The binder covered a patch of mosquito (Culicidae) aralkylamine N-acetyltransferase built mostly from helices and loops, where acidic and basic side chains lay among nonpolar ones. All structures here were computed rather than measured, so every effect on binding is a prediction.

Target sequence: MVNGDRIVLRVARADEVDLVRQTLRTIYYPEEAITISYVHGVEPTEDDERFSLSFVPQGTVVLAEDLDAGGKVVGVSVAGPIQPGDPELMVQEAATTETKKWSDILKLLALLEQTADVCGKFRLEKAYHVHILAVDPTYRGHALGKKVLKFQMDLAEQLGFGAISGDFTSVYSARIAEQLGMECISQFDMEGYRDEQGAQLFKPRDVHKVIKTCVKVF

Starting minibinder, 65 residues: MLEERLRARFSDEELEAFADAFREADENGVRLWHLKTQFEDPADRELMEDYFVELGIEERARRAR

Structure prediction before any mutation:
């Protein structure tokens, strides 16, 4: 029996990169909308994982641990700063990635950030962006995703950011964001996306067809 | 051991510059990801990632005092 009061949230320590890697491989990547919709393979790539893990030293990765299960990590959120000009830097990086899959994903992510234009629309020098929010499927039903996102919001404000944003890849996650006071400011049709050569690189499930970028200004 | 690896590859001046860049990025809310992309050699990128972990440990410990 899962007791939600025994699930505690904390910031991952800078030396916990391997723990975060294992957690993402277990509860995030296997069901992640962009990763599993890619037409040339469903497995995450090492360069994708390195991007996600690069936020651990900055103190913006949140873990949820079940005290009654020996401290098992049952939730994870990876966040980090965004600033004007980041989409251009992401496109430049996409030209030199180790894998084509990560290059294609990075271009999509850059387009999402460019389209939403959080820093420009709200006149911010920086914002706090939630890249990952994942909960162990056997722990669903305890509002854990909402608790983790709330923890990120509190952390972002404590760290001095003027806003928190996220790209919510399902109707369910977007609803959680709205319940916490985020406004969805941009919608992206992932199924309709075509690359520069007109190819469809992502074939999302019905619940993943629209990506919503949502923001809360503090 | 990390220190030996770093000093075998980078000068003290270079390591100090990297540490300054980390602190500036951390304080100003800049993605560390962008800093490591300046390294062409994958081994250098991996070594710099290890260095950023050490710097992050030091910075989080400093803020906790």
């Amino acid at each position: 029996m899962v007791n939600g009061d025994r699930i505690v949230l904390r910031v991952a320590r800078a030396d916990e990169v391997d723990l975060v890697r294992q957690t993402l491989r277990t509860i995030y990547y296997p069901e992640e909308a962009i990763t599993i919709s890619y037409v040339h393979g469903v497995e995450p790539t090492e360069d994708d994982e390195r991007f996600s893990l690069s936020f651990v030293p900055q103190g913006t990765v949140v873990l949820a641990e079940d005290l009654d299960a020996g401290g098992k990590v049952v939730g994870v959120s990876v966040a980090g700063p965004i600033q004007p000009g980041d989409p251009e830097l992401m496109v430049q990086e996409a030209a030199t990635t180790e894998t084509k899959k990560w290059s294609d994903i990075l271009k999509l992510l850059a387009l999402l950030e460019q389209t939403a234009d959080v820093c420009g629309k709200f006149r911010l020098e920086k914002a706090y962006h939630v890249h990952i929010l994942a909960v162990d499927p056997t722990y669903r039903g305890h509002a854990l995703g909402k608790k983790v996102l709330k923890f990120q919001m509190d952390l972002a404000e404590q760290l001095g950011f003027g806003a928190i944003s996220g790209d919510f890849t399902s109707v369910y996650s977007a609803r959680i964001a709205e319940q916490l006071g985020m406004e969805c400011i941009s919608q992206f049709d992932m199924e309709g996306y075509r690359d520069e050569q007109g190819a469809q690189l992502f074939k999302p499930r019905d619940v993943h067809k629209v990506i919503k970028t949502c923001v809360k200004v503090f | 051991m990390l220190e030996e690896r770093l000093r075998a590859r980078f000068s003290d001046e270079e390591l100090e510059a990297f540490a300054d860049a980390f602190r500036e990025a951390d304080e100003n809310g800049v993605r560390l990801w962008h800093l490591k992309t300046q390294f062409e050699d994958p081994a250098d990128r991996e070594l710099m990632e290890d260095y950023f972990v050490e710097l992050g440990i030091e910075e989080r410990a400093r803020r906790a005092r």

The starting design was the initial reference, and any mutant that ranked above the reference replaced it.

The first mutant had lysine in place of His34, a residue of the binder's third helix that hydrogen-bonded to target Asp86 and rested on Leu89. It was predicted to be a weaker binder than the reference, and His34 stayed. The mutant could not be placed reliably on the target. Although lysine's charge complements aspartate, its flexible chain probably could not reproduce the ring's combination of packing and a directed hydrogen bond.

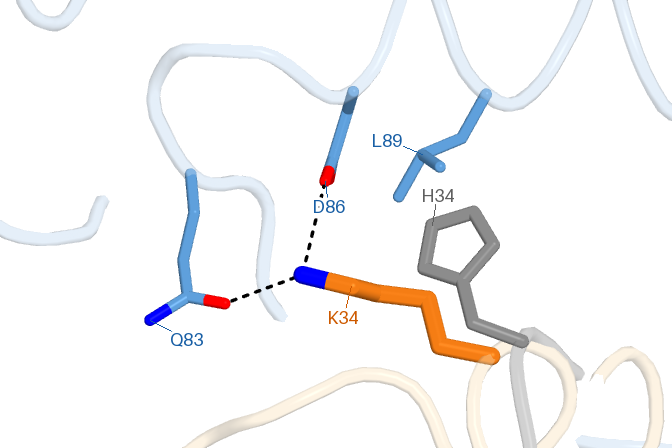
Lysine (orange) in place of binder His34 (gray), with target Gln83, Asp86 and Leu89 in blue. Each close-up shows one of several predicted models, with close polar atoms joined by dashes; the description keeps to bonds found in a majority of the models.

The next mutant had arginine in place of both Thr37, which lay against target Glu93, and Glu46, a fourth-helix residue with no steady target contact. For predicted binding, the pair was beneficial, and this mutant became the reference. Arg37 formed a salt bridge with target Glu93, packed against Gln92, and hydrogen-bonded to Gln92 and the backbone of Leu89. Arg46 paired with target Glu98, though close to the like charge of Arg50. Elsewhere, binder Trp33 and Val53 gained contact with target Ser54 and Val17, respectively, and binder Lys36 no longer sat near Arg50. A better match to the acidic surface likely helped, but neither change could be credited alone.

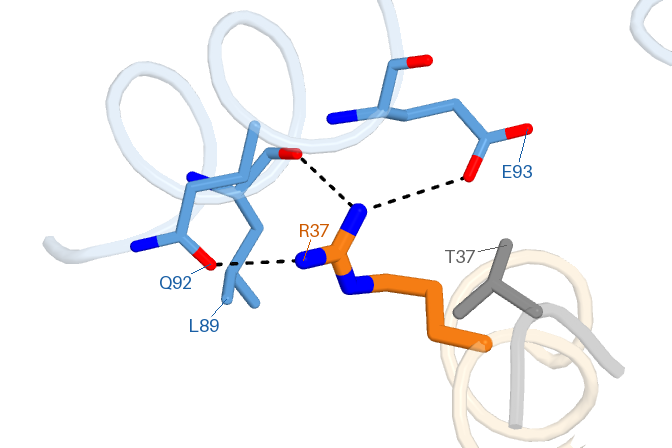
Arginine in place of binder Thr37, with target Leu89, Gln92 and Glu93.

Asparagine was then tried in place of Leu32, a third-helix residue that leaned on target Gln58 and hydrogen-bonded to it through the backbone. With this change, the binder plausibly bound far worse, according to the prediction, so Leu32 was kept. No dependable model of the complex emerged. A backbone bond does not itself require leucine, which pointed to lost nonpolar packing as the likely cost.

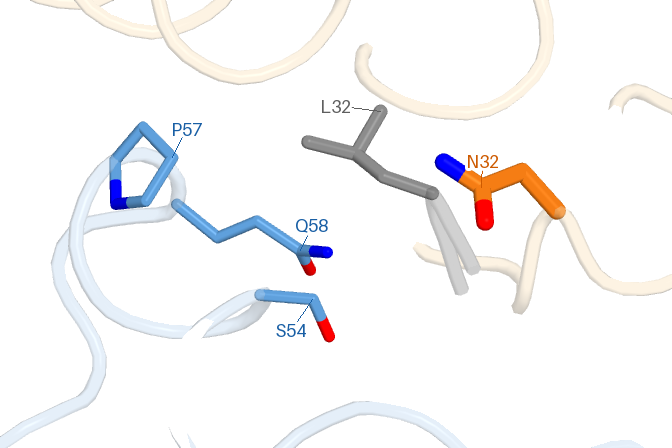
Asparagine in place of binder Leu32, with target Ser54, Pro57 and Gln58.

Another mutant carried tyrosine in place of Ile57, which sat in the fourth helix against target Ala14 and Asp15. With tyrosine included, the binder was expected to underperform the reference by a wide margin, and the change was dropped. Its position on the target was uncertain. A long aromatic side chain may not have fitted where the compact isoleucine met this loop.

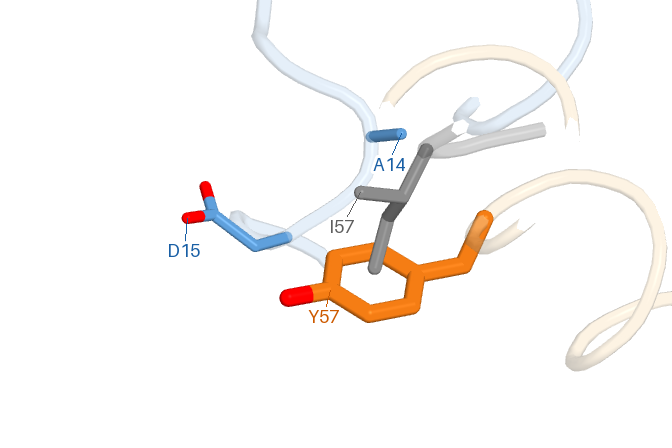
Tyrosine in place of binder Ile57, with target Ala14 and Asp15.

Histidine in place of Arg31 came together with serine in place of Arg60. From a binder loop, Arg31 had packed against target Phe55, Pro81 and Asp86, hydrogen-bonded to the Pro81 backbone, and formed salt bridges with Asp86 and Glu113. Arg60 had touched target Gln58 and hydrogen-bonded to the backbone of Pro57 and Gln58. Introducing the pair lowered predicted binding, and neither change was kept. The new contacts could not be established. Shorter side chains may have failed to reach the old partners, but the two effects were not separable.

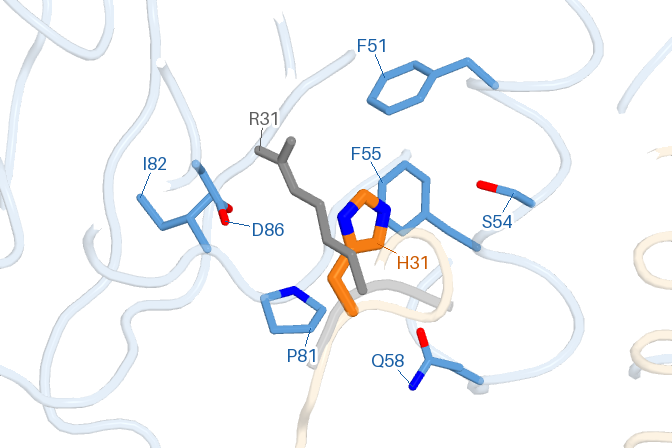
Histidine in place of binder Arg31, with target residues including Phe55, Pro81 and Asp86.

Glutamate was next put in place of both Val30 and Arg45. The backbone of Val30 had hydrogen-bonded to target Gln58, while Arg45 had a salt bridge to target Glu93 and a hydrogen bond to Thr96. This variant was computed to be a much weaker binder, and the reference stood. It had no well-defined bound arrangement. Added negative charge beside an acidic surface was a plausible cause, though either change might have dominated.

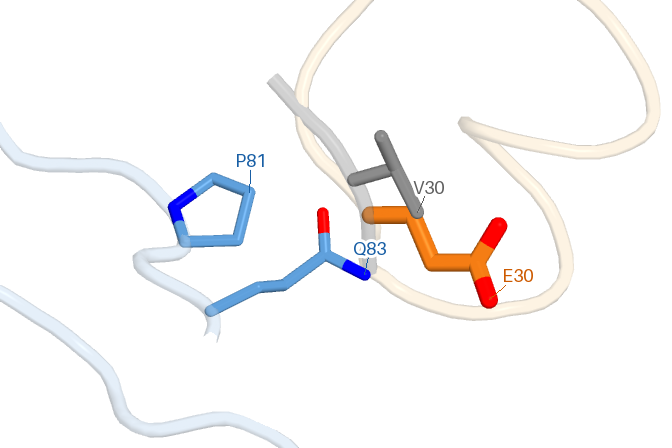
Glutamate in place of binder Val30, with target Pro81 and Gln83.

The following mutant had alanine in place of Phe52, a fourth-helix residue that only grazed target Pro57. For modelled binding, the change was detrimental, and it was set aside. The complex could not be modelled with confidence, and so marginal an original contact did not explain the loss.

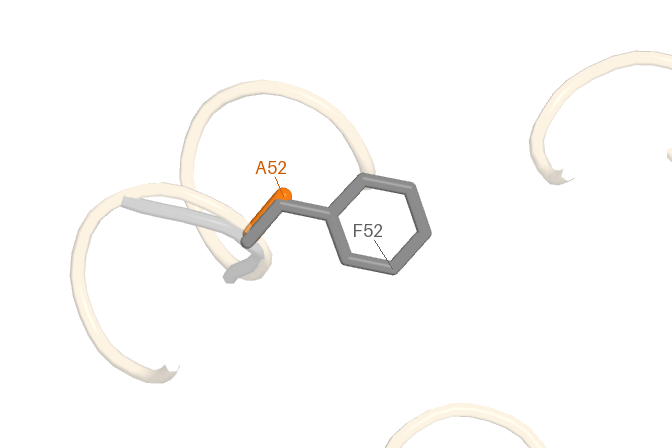
Alanine in place of binder Phe52, with no target residue near enough to be drawn.

Leucine was tried in place of both Arg31 and His34. The arginine had engaged target Phe55, Pro81, Asp86 and Glu113, and the histidine Asp86 and Leu89. With both leucines in place, the prediction was for far worse binding, so the reference was unchanged. No trustworthy placement was found. Leucine can pack but offers no side-chain hydrogen bond or charge, so target Asp86 may have been left without polar partners on the binder.

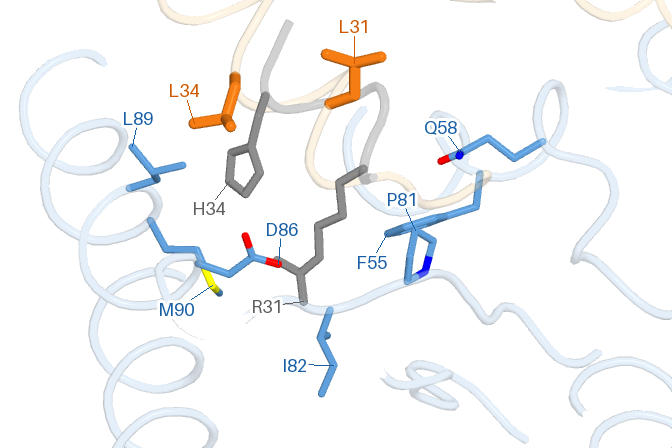
Leucines in place of binder Arg31 and His34, laid onto the reference pose, with target residues including Phe55, Pro81, Asp86 and Leu89.

Leucine also went in place of Trp33, whose ring projected from the third helix onto target Phe51, Ser54, Met90, Glu93 and Leu106. As long as it carried this change, the binder was expected to fall far short of the reference, and Trp33 stayed. The mutant's contacts were unresolved. Leucine kept the nonpolar character but probably could not cover the same broad surface.

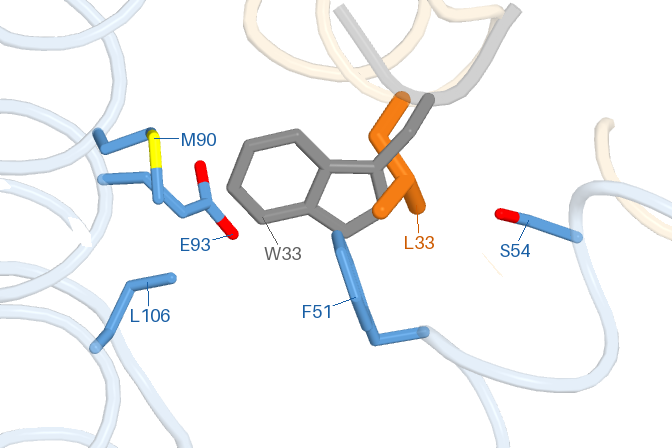
Leucine in place of binder Trp33, with target Phe51, Ser54, Met90, Glu93 and Leu106.

Threonine was then put in place of Phe52, the residue that grazed target Pro57. Introducing it raised predicted binding, and this mutant became the reference. Thr52 likewise only brushed Pro57. Binder Trp33 gained a hydrogen bond to target Glu93, and binder Arg46 now packed against target Arg50. Binder Arg31 and Arg60 lost their packing on Pro81 and Gln58, respectively, and Arg45 its salt bridge to Glu93. Since alanine had fared worse, smaller size alone was no explanation. Threonine may have subtly changed how the helices sat, but its own contact did not account for the gain.

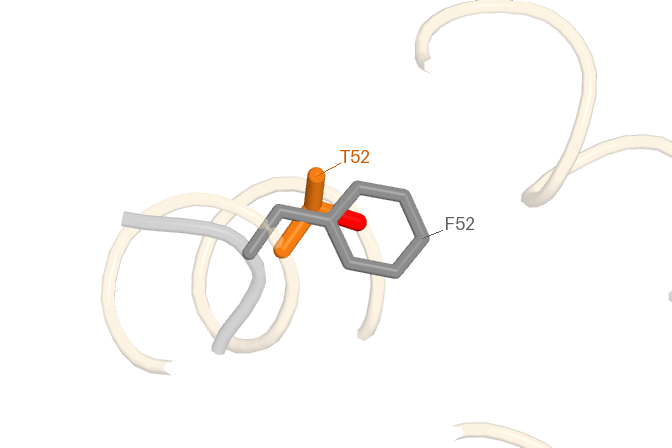
Threonine in place of binder Phe52, with no target residue near enough to be drawn.

The next mutant had aspartate in place of Arg46, which lay along target Arg50 and formed a salt bridge with Glu98. It was predicted to be a far weaker binder than the reference and was not kept. No reliable complex was obtained. Aspartate would forfeit the salt bridge and might repel Glu98. Because the starting design had docked with glutamate here, aspartate's shortness and poor helix propensity may also have mattered.

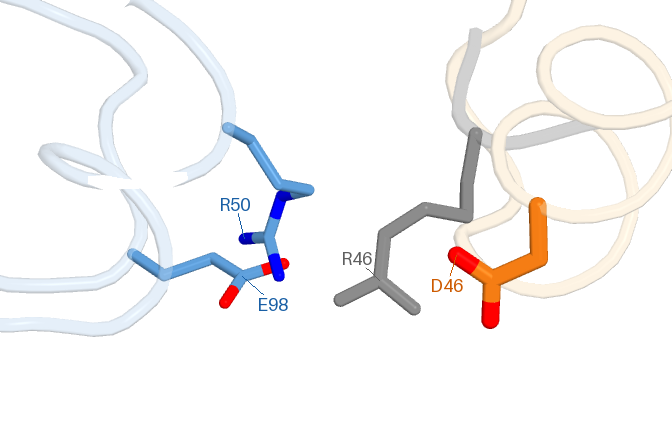
Aspartate in place of binder Arg46, with target Arg50 and Glu98.

Arginine was tried in place of Trp33, which in this reference touched target Arg50, Phe51, Ser54 and Glu93 and hydrogen-bonded to Glu93. For computed binding, the change was strongly detrimental, and tryptophan was retained. The bound position was unclear. Arginine could in principle pair with Glu93, but it lacks the wide aromatic face and might have been repelled by Arg50.

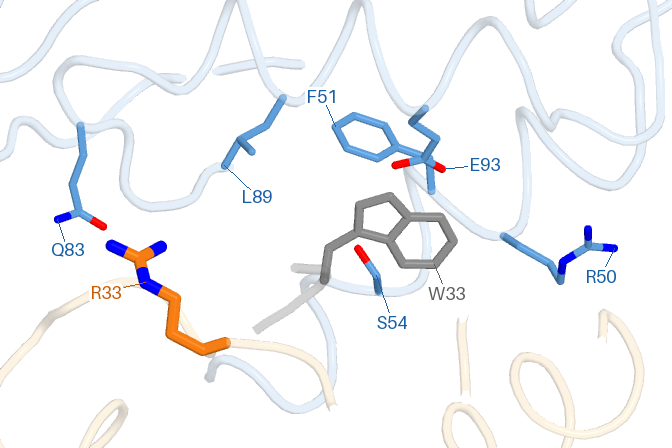
Arginine in place of binder Trp33, laid onto the reference pose, with target residues including Arg50, Phe51, Ser54 and Glu93.

Another mutant carried glutamine in place of Arg60, which hydrogen-bonded to the backbone of target Pro57 and Gln58. With glutamine in place, the binder plausibly bound better, as modelled, and it became the reference. Gln60 rested on target Ala14 and hydrogen-bonded to its backbone, while binder Leu32 regained contact with target Pro57. Backbone groups need no charged partner, and the shorter, neutral amide may have fitted more easily beside these loops.

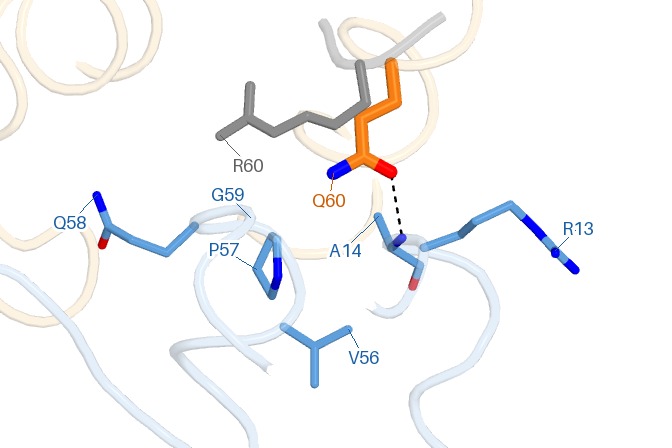
Glutamine in place of binder Arg60, with target residues including Arg13, Ala14, Pro57 and Gln58.

Serine in place of Trp33 was combined with phenylalanine in place of Ile57. The tryptophan had contacted target Arg50, Phe51, Ser54 and Glu93, and the isoleucine Ala14 and Asp15. Introducing both sharply lowered predicted binding, and neither was carried forward. The mutant had no convincing placement. Lost ring packing at position 33 and excess bulk at 57 would each agree with the earlier single changes, but their shares were unknown.

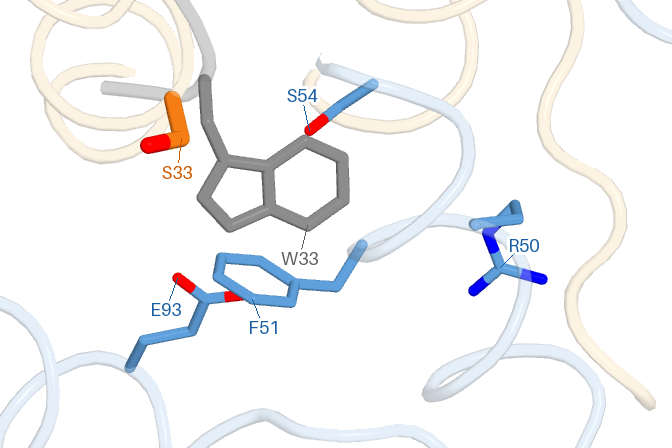
Serine in place of binder Trp33, with target Arg50, Phe51, Ser54 and Glu93.

Alanine was put in place of Gly56, a fourth-helix residue in faint contact with target Ala14 and Pro57. This variant was predicted to be a stronger binder than the reference and replaced it. Ala56 packed against Pro57. Binder Val30 and Trp33 lost packing on target Gln83 and Glu93, respectively, and binder Arg37 lost its hydrogen bond to Gln92. The added methyl group probably filled a small gap and may have steadied the helix.

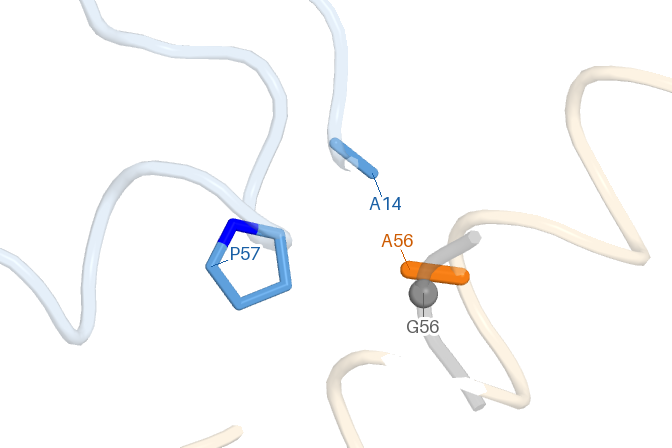
Alanine in place of binder Gly56, with target Ala14 and Pro57.

That mutant was the best design overall, with a confidently modelled interface and predicted binding far better than that of the start. It carried arginine in place of Thr37 and Glu46, threonine in place of Phe52, alanine in place of Gly56 and glutamine in place of Arg60.

Final sequence: MLEERLRARFSDEELEAFADAFREADENGVRLWHLKRQFEDPADRRLMEDYTVELAIEEQARRAR

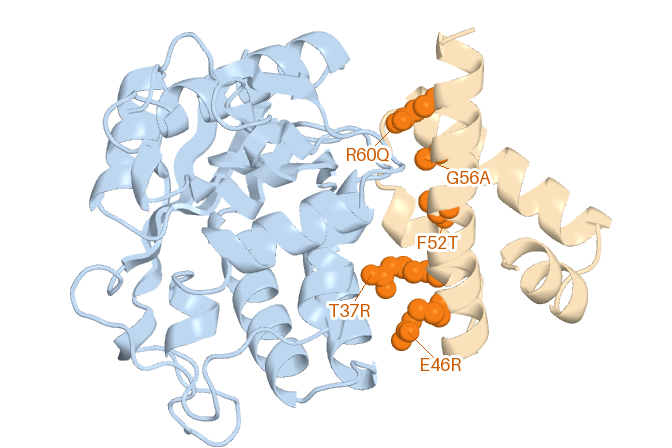
The whole final complex, with the target in pale blue, the binder in pale orange and the side chains that differ from the start as orange spheres.

The predictions favored an interface carried by binder positions 31 to 34: arginine at 31 against target Phe55 and Pro81, leucine at 32 on Pro57 and Gln58, tryptophan's broad ring at 33 beside Arg50 and Ser54, and histidine at 34 meeting Asp86 and Leu89. The case for Arg31 rested on its contacts and on double mutants. Long, positive side chains at binder positions 37 and 46, introduced together, suited target Glu93 and Glu98. Near target Ala14 and Pro57, the preference was for modest size, with alanine at 56, isoleucine at 57 and a neutral amide at 60. At 52, threonine ranked above phenylalanine and alanine below it, for unclear reasons. The predictions argued against replacing Trp33, and against asparagine at 32, lysine at 34, aromatic bulk at 57, aspartate at 46, or glutamates at 30 and 45 together.